# Design review of a minibinder against a Microviridae nonstructural protein

The target was a nonstructural protein from an unclassified member of the Microviridae, and the sequence used may represent one domain of it.

Target sequence: MHNNIYIIYNVLSKRYGDVVAYPSDAFAARRLSEVYKDHPEHLKEMELCRIGSVSIETGVVTPHDPIRIDLDVDPDSPLSLNE

The site was a largely nonpolar surface formed by the target's strand residues Ile5, Tyr16, Gly17, Val19, Ile51, Gly59, Val61 and Pro63, bordered by loops at Ile56 to Thr58 and His64 to Pro66. All structures and outcomes described here were computed, and none has been checked by experiment.

Starting binder, 66 residues: SSLTADYRRASDGTLKIALYFESPNLPGPRYNLFRLTPDGKATHKEFPASDFKDVDDFRRKAFADD

Here is the predicted structure of the unmutated complex.
Amino acid sequence: MHNNIYIIYNVLSKRYGDVVAYPSDAFAARRLSEVYKDHPEHLKEMELCRIGSVSIETGVVTPHDPIRIDLDVDPDSPLSLNE
Amino acid sequence: SSLTADYRRASDGTLKIALYFESPNLPGPRYNLFRLTPDGKATHKEFPASDFKDVDDFRRKAFADD
């Protein structure tokens, strides 16, 4: 069992914002979108990149070259039907 | 178990990411360092717990600037 390791880059500030771990790319993209649900334009200023994975049992890291993850943005979340 | 991350940009623009993982099933922390260059190339190295006195020592040595 593992989590993926992600970095978040803010292109406006030209700074890396956070390093986070989540179980999948879809989970990471949804979580980031939830954090910025009130400011969806901020998502367009960010890049989410996966750089590896980590075993939650052992802490063993399996690195790889960074992979940019497409974000799933829902700017109309208060009126969204359950998906 | 816990995974803690800290990060800093070095003077040459490289992003350093210091990870340490702690678990009741391990005798000590696992330390990992990623380096990402501005052009997107990445390297990684794991260090045994015995290389450092504690997490502060790991962070200090990981983020030492050239």
């Amino acid at each position: 069992m593992h989590n993926n390791i992600y970095i978040i880059y803010n292109v406006l500030s030209k700074r890396y914002g956070d390093v986070v771990a989540y179980p999948s790319d879809a989970f990471a993209a949804r979580r980031l979108s939830e954090v910025y649900k009130d400011h969806p334009e901020h998502l367009k200023e960010m890049e989410l990149c996966r750089i590896g994975s980590v075993s939650i049992e052992t802490g063993v890291v399996t690195p790889h070259d960074p992979i940019r993850i497409d974000l799933d943005v829902d700017p109309d979340s208060p009126l969204s039907l359950n998906e | 178990s816990s995974l803690t991350a800290d990060y800093r940009r070095a003077s040459d623009g490289t992003l350093k990411i210091a990870l340490y993982f702690e678990s009741p099933n391990l005798p000590g922390p696992r330390y990992n360092l990623f380096r990402l260059t501005p052009d997107g190339k990445a390297t990684h190295k794991e260090f045994p717990a015995s290389d450092f006195k504690d997490v502060d020592d790991f962070r200090r040595k990981a983020f030492a600037d050239d």

The binder met this surface with four strands. On the first two, Ala5, Tyr7, Leu15 and Ile17 covered the target's Tyr16 to Val19, while Phe21 lay against its Ile56, Thr58 and Gly59. On the other two, Arg30, Asn32, Phe34, Ala42 and His44 followed the target from Thr58 to Pro66. Each variant was built on and compared with the template, the best design up to that point. All substitutions were in the binder.

1. Arg9→Leu/Leu26→Arg/Ala42→Ile had a negative predicted effect. Ala42 had touched only the target's Pro66, whereas Ile42 also reached Ile51, His64 and Asp65, making a backbone hydrogen bond to the last. Arg26, in a loop, bonded to the backbone of the target's Thr58, and position 9 remained marginal. Meanwhile, the binder's Tyr7 lost its packing with Asp18, and Phe21 with Thr58. Added contacts did not ensure a better design, and no single substitution could be blamed.

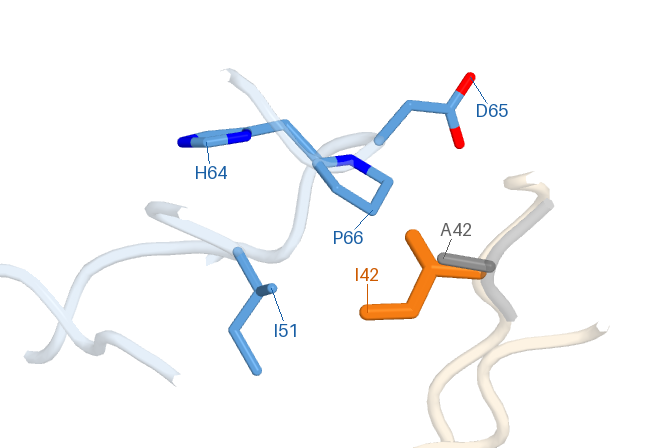
Ala42→Ile beside target Ile51, His64, Asp65 and Pro66, with the old side chain in gray, the new one in orange and target residues in blue. Dashes in these pictures mark polar contacts in a single prediction; the discussion ignores those that don't recur across predictions.

2. Leu19→Ser/Asn32→Ala/Gly40→Gln was expected to be a much weaker binder, and no reliable complex emerged. Asn32 had rested on the target's Val61, while Leu19 had grazed Ile5 and Val19, and Gly40 had grazed Pro66. Serine and alanine may have left that nonpolar surface poorly covered, or replacing glycine may have strained the binder's backbone.

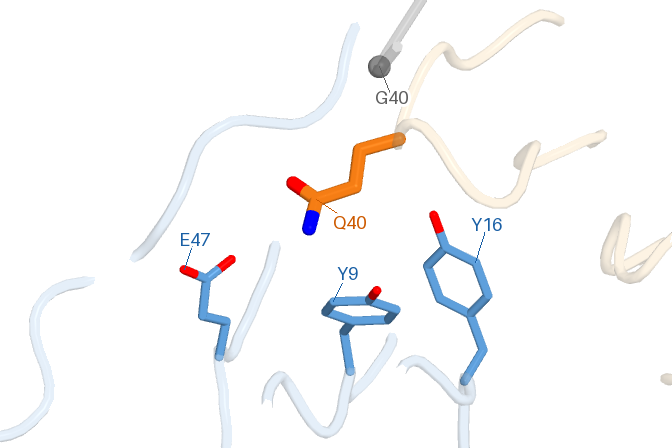
Gly40→Gln with target Tyr9, Tyr16 and Glu47.

3. With Glu46→Asn alone, the modelled interaction became much weaker and the binder's placement uncertain. Glu46, on the fourth strand, had made no consistent contact with the target, so the contacts did not explain the result.

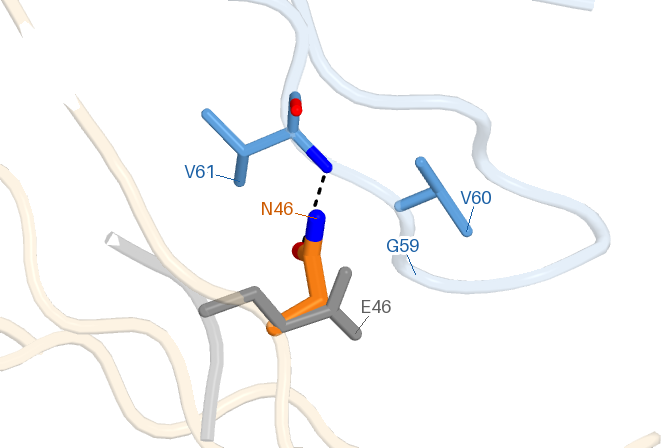
Glu46→Asn near target Gly59, Val60 and Val61.

4. Leu19→Tyr/Phe21→Gln/Asn32→Gln was expected to hurt badly, leaving no dependable binding position. Phe21 had spread its ring over the target's Ile56, Thr58 and Gly59, and a polar glutamine was plausibly a poor replacement. The larger side chains at 19 and 32 could also have crowded the neighboring surface around the target's Ile5 and Val61.

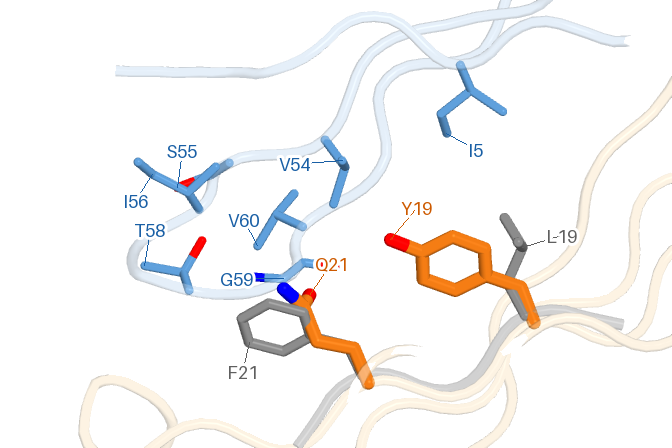
Phe21→Gln and Leu19→Tyr, laid onto the template's pose, with target Ile5 and Val54 to Val60.

5. The predicted effect of Leu15→Ile/Arg30→His/Phe34→Val was strongly negative, and the complex could not be modelled with confidence. Leu15 had lain against the target's Tyr16, Arg30 had bonded to the Thr58 backbone, and Phe34 had spanned Ile5, Ile51, Val61 and Pro63. Histidine and valine may have lacked the reach for these roles, although all three sites changed together.

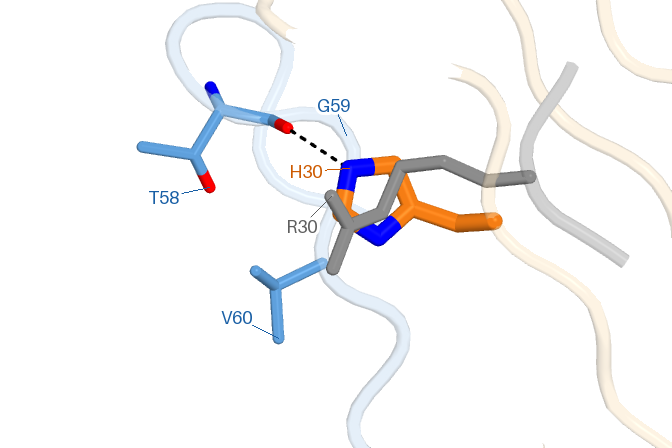
Arg30→His beside target Thr58, Gly59 and Val60.

6. Leu3→Tyr/Ile17→Tyr/Ala42→Lys made the modelled interaction far weaker, with no trustworthy pose. Ile17 had packed against the target's Val19 and Ala42 against Pro66, while Leu3 had only brushed Ala21 and Val54. Each replacement was larger and more polar, so crowding or burial of a polar group was a possible cause.

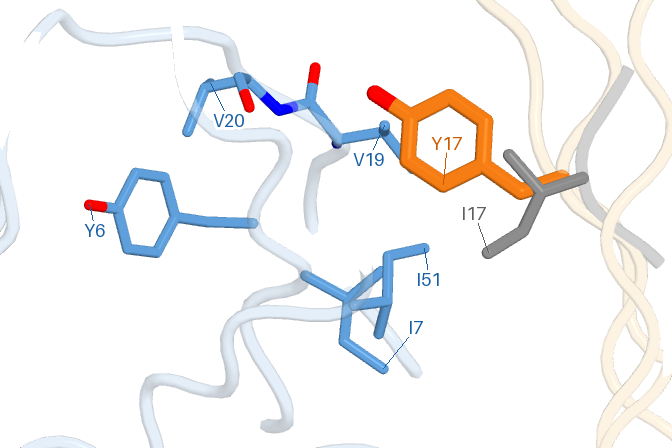
Ile17→Tyr, superimposed on the template's pose, among target Tyr6, Ile7, Val19, Val20 and Ile51.

7. Leu3→His/Leu19→Trp/Phe34→Gly was also expected to bind much more weakly and gave no credible docking position. Glycine removed the side chain that had covered the target's Ile5, Ile51, Val61 and Pro63, and it generally destabilizes strands. The bulkier rings at 3 and 19, where the leucines had made only glancing contact, may have added to the problem.

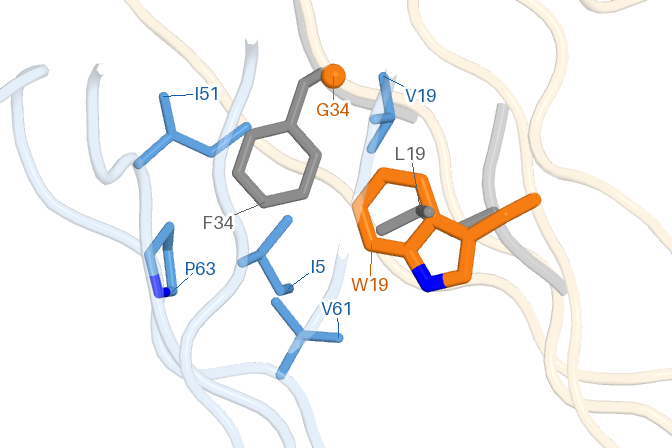
Phe34→Gly and Leu19→Trp, placed on the template's pose, with target Ile5, Val19, Ile51, Val61 and Pro63.

8. On its own, Arg30→Tyr had a large negative predicted effect, and the pose became unreliable. Arg30 had lain over the target's Gly59 and hydrogen-bonded to the Thr58 backbone. A rigid ring probably fitted this turn less well than a long, flexible side chain, which was also consistent with the histidine in variant 5.

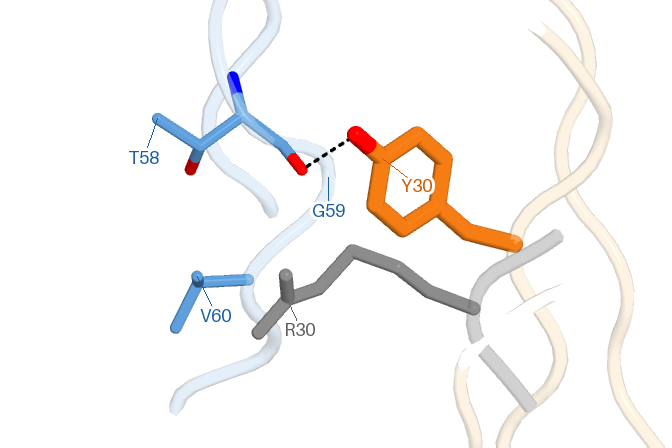
Arg30→Tyr beside target Thr58, Gly59 and Val60.

9. Asn25→Lys/Phe34→Leu/Ala42→Met was expected to be a stronger binder. Leu34 retained only the target's Pro63 among the phenylalanine's partners. Met42 left Pro66 for Ile51 and His64 and made a backbone hydrogen bond to Asp65, while position 25 still had no consistent contact. The binder's Leu19 gained Val61 as His44 lost it, and Ser1 bonded to the Ile56 backbone. Methionine may have filled space released by the smaller leucine, since Ile42 had reached similar partners without an overall gain while Phe34 was present. None of the three was tested alone, and all entered the new template.

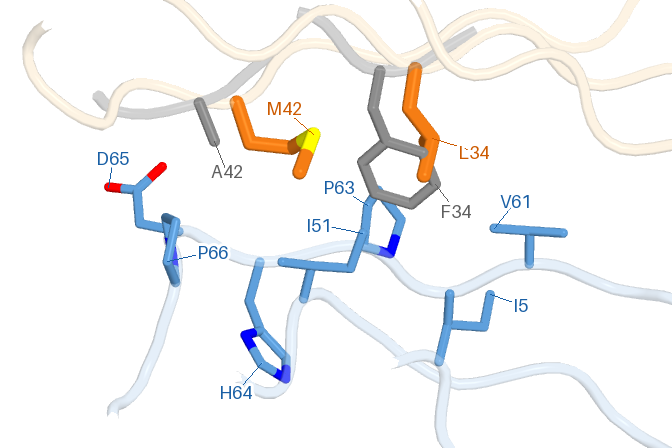
Phe34→Leu and Ala42→Met with target Ile5, Ile51, Val61 and Pro63 to Pro66.

10. With Phe21→Leu/Leu34→Arg/Leu36→Asp, the modelled interaction weakened sharply, and no secure pose remained. In this template, Phe21 covered the target's Val54, Ile56, Thr58 and Gly59, Leu34 touched Pro63, and Leu36 sat against Tyr16 and Pro66. Shrinking the first and putting charges at the other two probably disrupted nonpolar packing across the site.

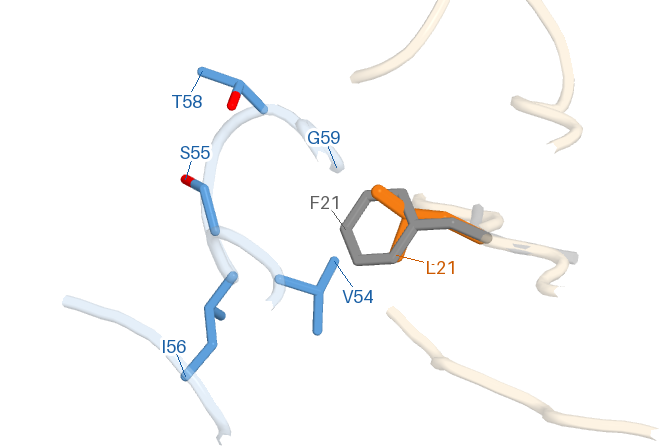
Phe21→Leu, overlaid on the template's pose, with target Val54 to Gly59.

11. The single substitution Tyr7→Lys was expected to help. In the template, Tyr7 had packed along the target's Gly17, Asp18 and Val19 and hydrogen-bonded to Asp18. Lys7 instead lay against Tyr16 and Gly17 and bonded to the Gly17 backbone, as the tyrosine had in the starting design. Its flexible chain may have suited this strand edge better, and no salt bridge with Asp18 appeared. The gain came despite the binder losing its Ser1 bond to Ile56 and its Phe21 contact with Thr58. Lys7 was carried forward.

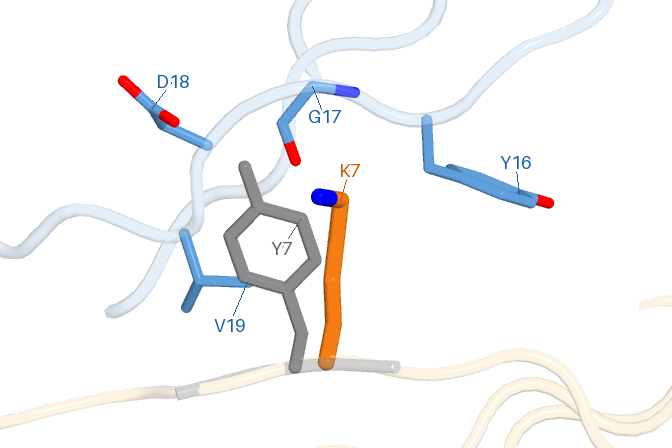
Tyr7→Lys along target Tyr16, Gly17, Asp18 and Val19.

12. For Leu3→Val/Leu36→Val/His44→Met, the predicted effect was negative. Position 3 moved from the target's Ile5 to Val54, Val36 added Ile7 to Tyr16 and Pro66, and Met44 added Val61 to Pro63. The binder's Ser1 regained its bond, but Phe21 lost Val54, and Lys7 shifted toward Asp18 and Val19, giving up Tyr16 and the Gly17 hydrogen bond. Those losses may have outweighed the new packing.

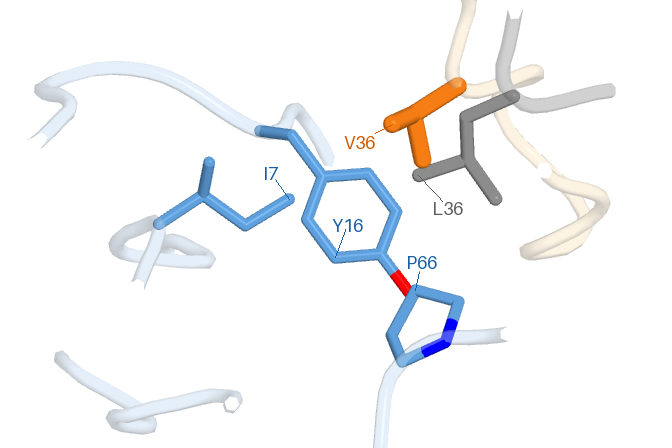
Leu36→Val with target Ile7, Tyr16 and Pro66.

13. Phe21→Leu, this time alone, was expected to hurt greatly. Leucine kept the contacts with the target's Val54 and Gly59 but no longer reached Ile56. Hydrophobicity alone therefore seemed insufficient, and the broad ring was probably needed to span this patch. The result also fitted variants 4 and 10, both of which had removed the ring.

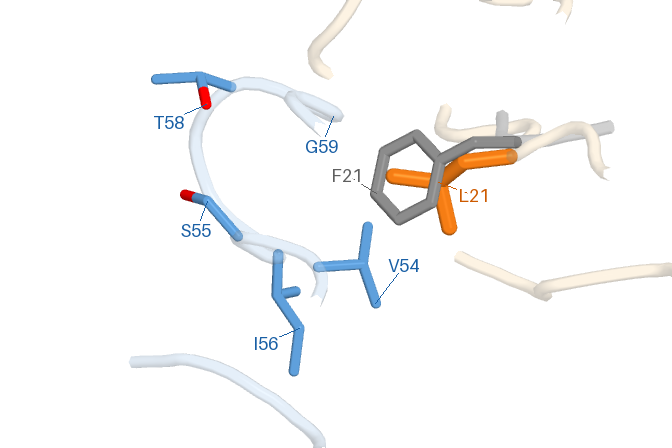
Phe21→Leu against target Val54, Ser55, Ile56, Thr58 and Gly59.

14. Glu46→Asn, retried on the current template, gave a weaker modelled interaction. Asn46 brushed the target's Val60 and Val61, where glutamate had made no lasting contact. The binder's Met42 gained Pro63, and its Arg30 lost Val60. These small shifts offered no clear explanation.

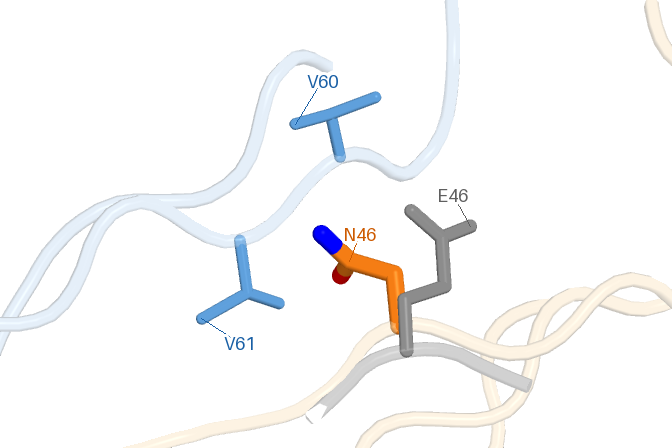
Glu46→Asn near target Val60 and Val61.

15. Leu19→Ile/His44→Ala/Glu46→Asn had a positive predicted effect. Ile19 only grazed the target's Ile5 and Val61, where leucine had packed on Val61. Ala44 kept Pro63, and Asn46 now packed against Val60. The binder's Asn32 gained hydrogen bonds to the backbone of Gly59 and Val61, and Ser23 gained one to that of Ile56. In exchange, Arg30 lost its Thr58 bond and Val60 contact, and Leu34 lost Pro63. Removing the histidine's bulk may have let the strands settle closer to the target. Asn46 had been unfavorable alone on two templates, so it was either tolerated or useful only in this company. All three substitutions were kept.

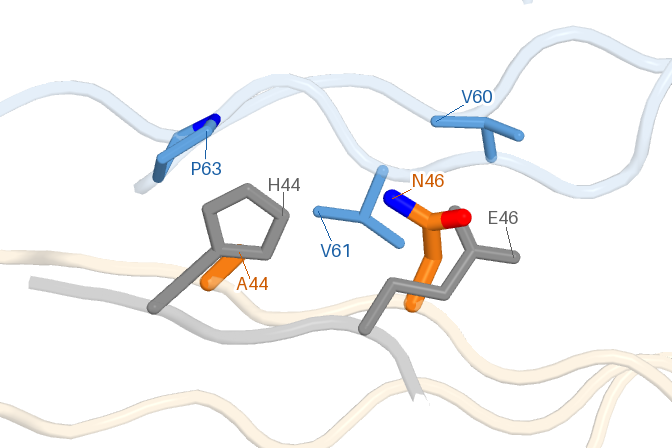
His44→Ala and Glu46→Asn with target Val60, Val61 and Pro63.

16. Leu15→Ile/Ser23→Gly/Leu36→Glu was expected to be a far weaker binder. Ile15 still touched the target's Tyr16, but Gly23 lost the bond to the Ile56 backbone, and Glu36 kept Pro66 while losing Tyr16. The binder's Lys25 also lost a salt bridge with Glu57, and new contacts from Lys7 to Ile7 and Met42 to Pro66 did not compensate. A looser loop and an acid on a nonpolar patch were both plausible causes, the latter echoing variant 10.

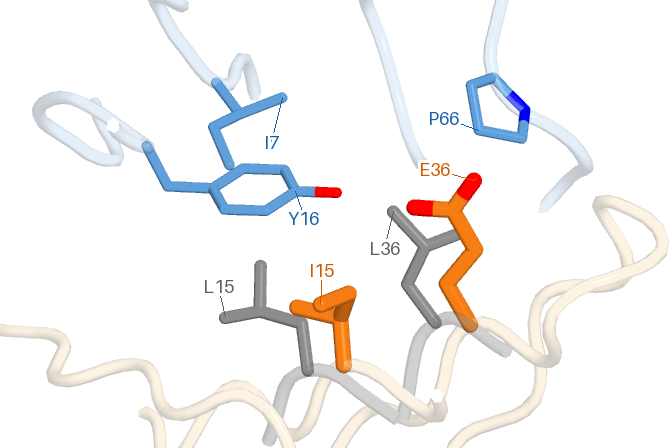
Leu36→Glu and Leu15→Ile with target Ile7, Tyr16 and Pro66.

Variant 15 was the best design overall. It carried Tyr7→Lys/Leu19→Ile/Asn25→Lys/Phe34→Leu/Ala42→Met/His44→Ala/Glu46→Asn, had a confidently modelled interface, and was expected to be a much stronger binder than the starting design.

Final binder: SSLTADKRRASDGTLKIAIYFESPKLPGPRYNLLRLTPDGKMTAKNFPASDFKDVDDFRRKAFADD

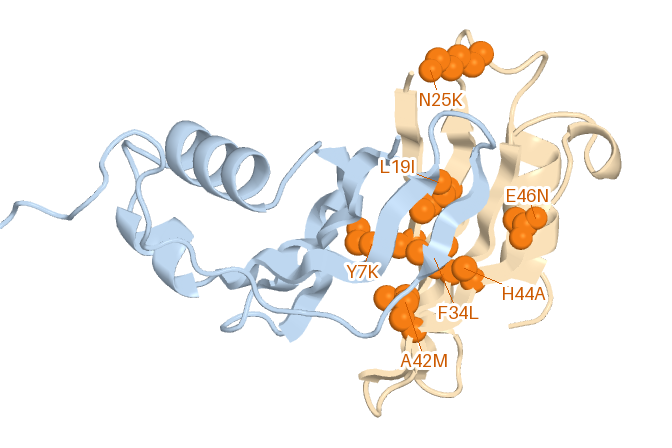
The final complex, with the target in pale blue, the binder in pale orange and the side chains that differ from the start as orange spheres.

The predictions favored a nonpolar binder face with polar side chains positioned to reach the target's backbone. Single substitutions gave the clearest support to three binder residues: an aromatic Phe21 over Val54, Ile56 and Gly59, a flexible Arg30 over Gly59, and Lys7 beside Tyr16 and Gly17.

Support for the rest came from combined changes and the final model. Nonpolar binder residues carried the packing, with Ala5 and Ile17 on the target's Val19, Leu15 and Leu36 on Tyr16, Leu34 on Val61, a small Ala44 on Pro63, and a long Met42 reaching Ile51, Pro63 and His64. The binder's Ser23 and Asn32 supplied hydrogen bonds to the target backbone, while Lys25 and Lys41 paired with the target's Glu57 and Asp65.

The predictions argued against leucine at binder position 21, tyrosine at 30, and Asn46 introduced alone. Less conclusively, they disfavored bulky rings at 17 or 19, very small or charged residues at 34, and acids at 36.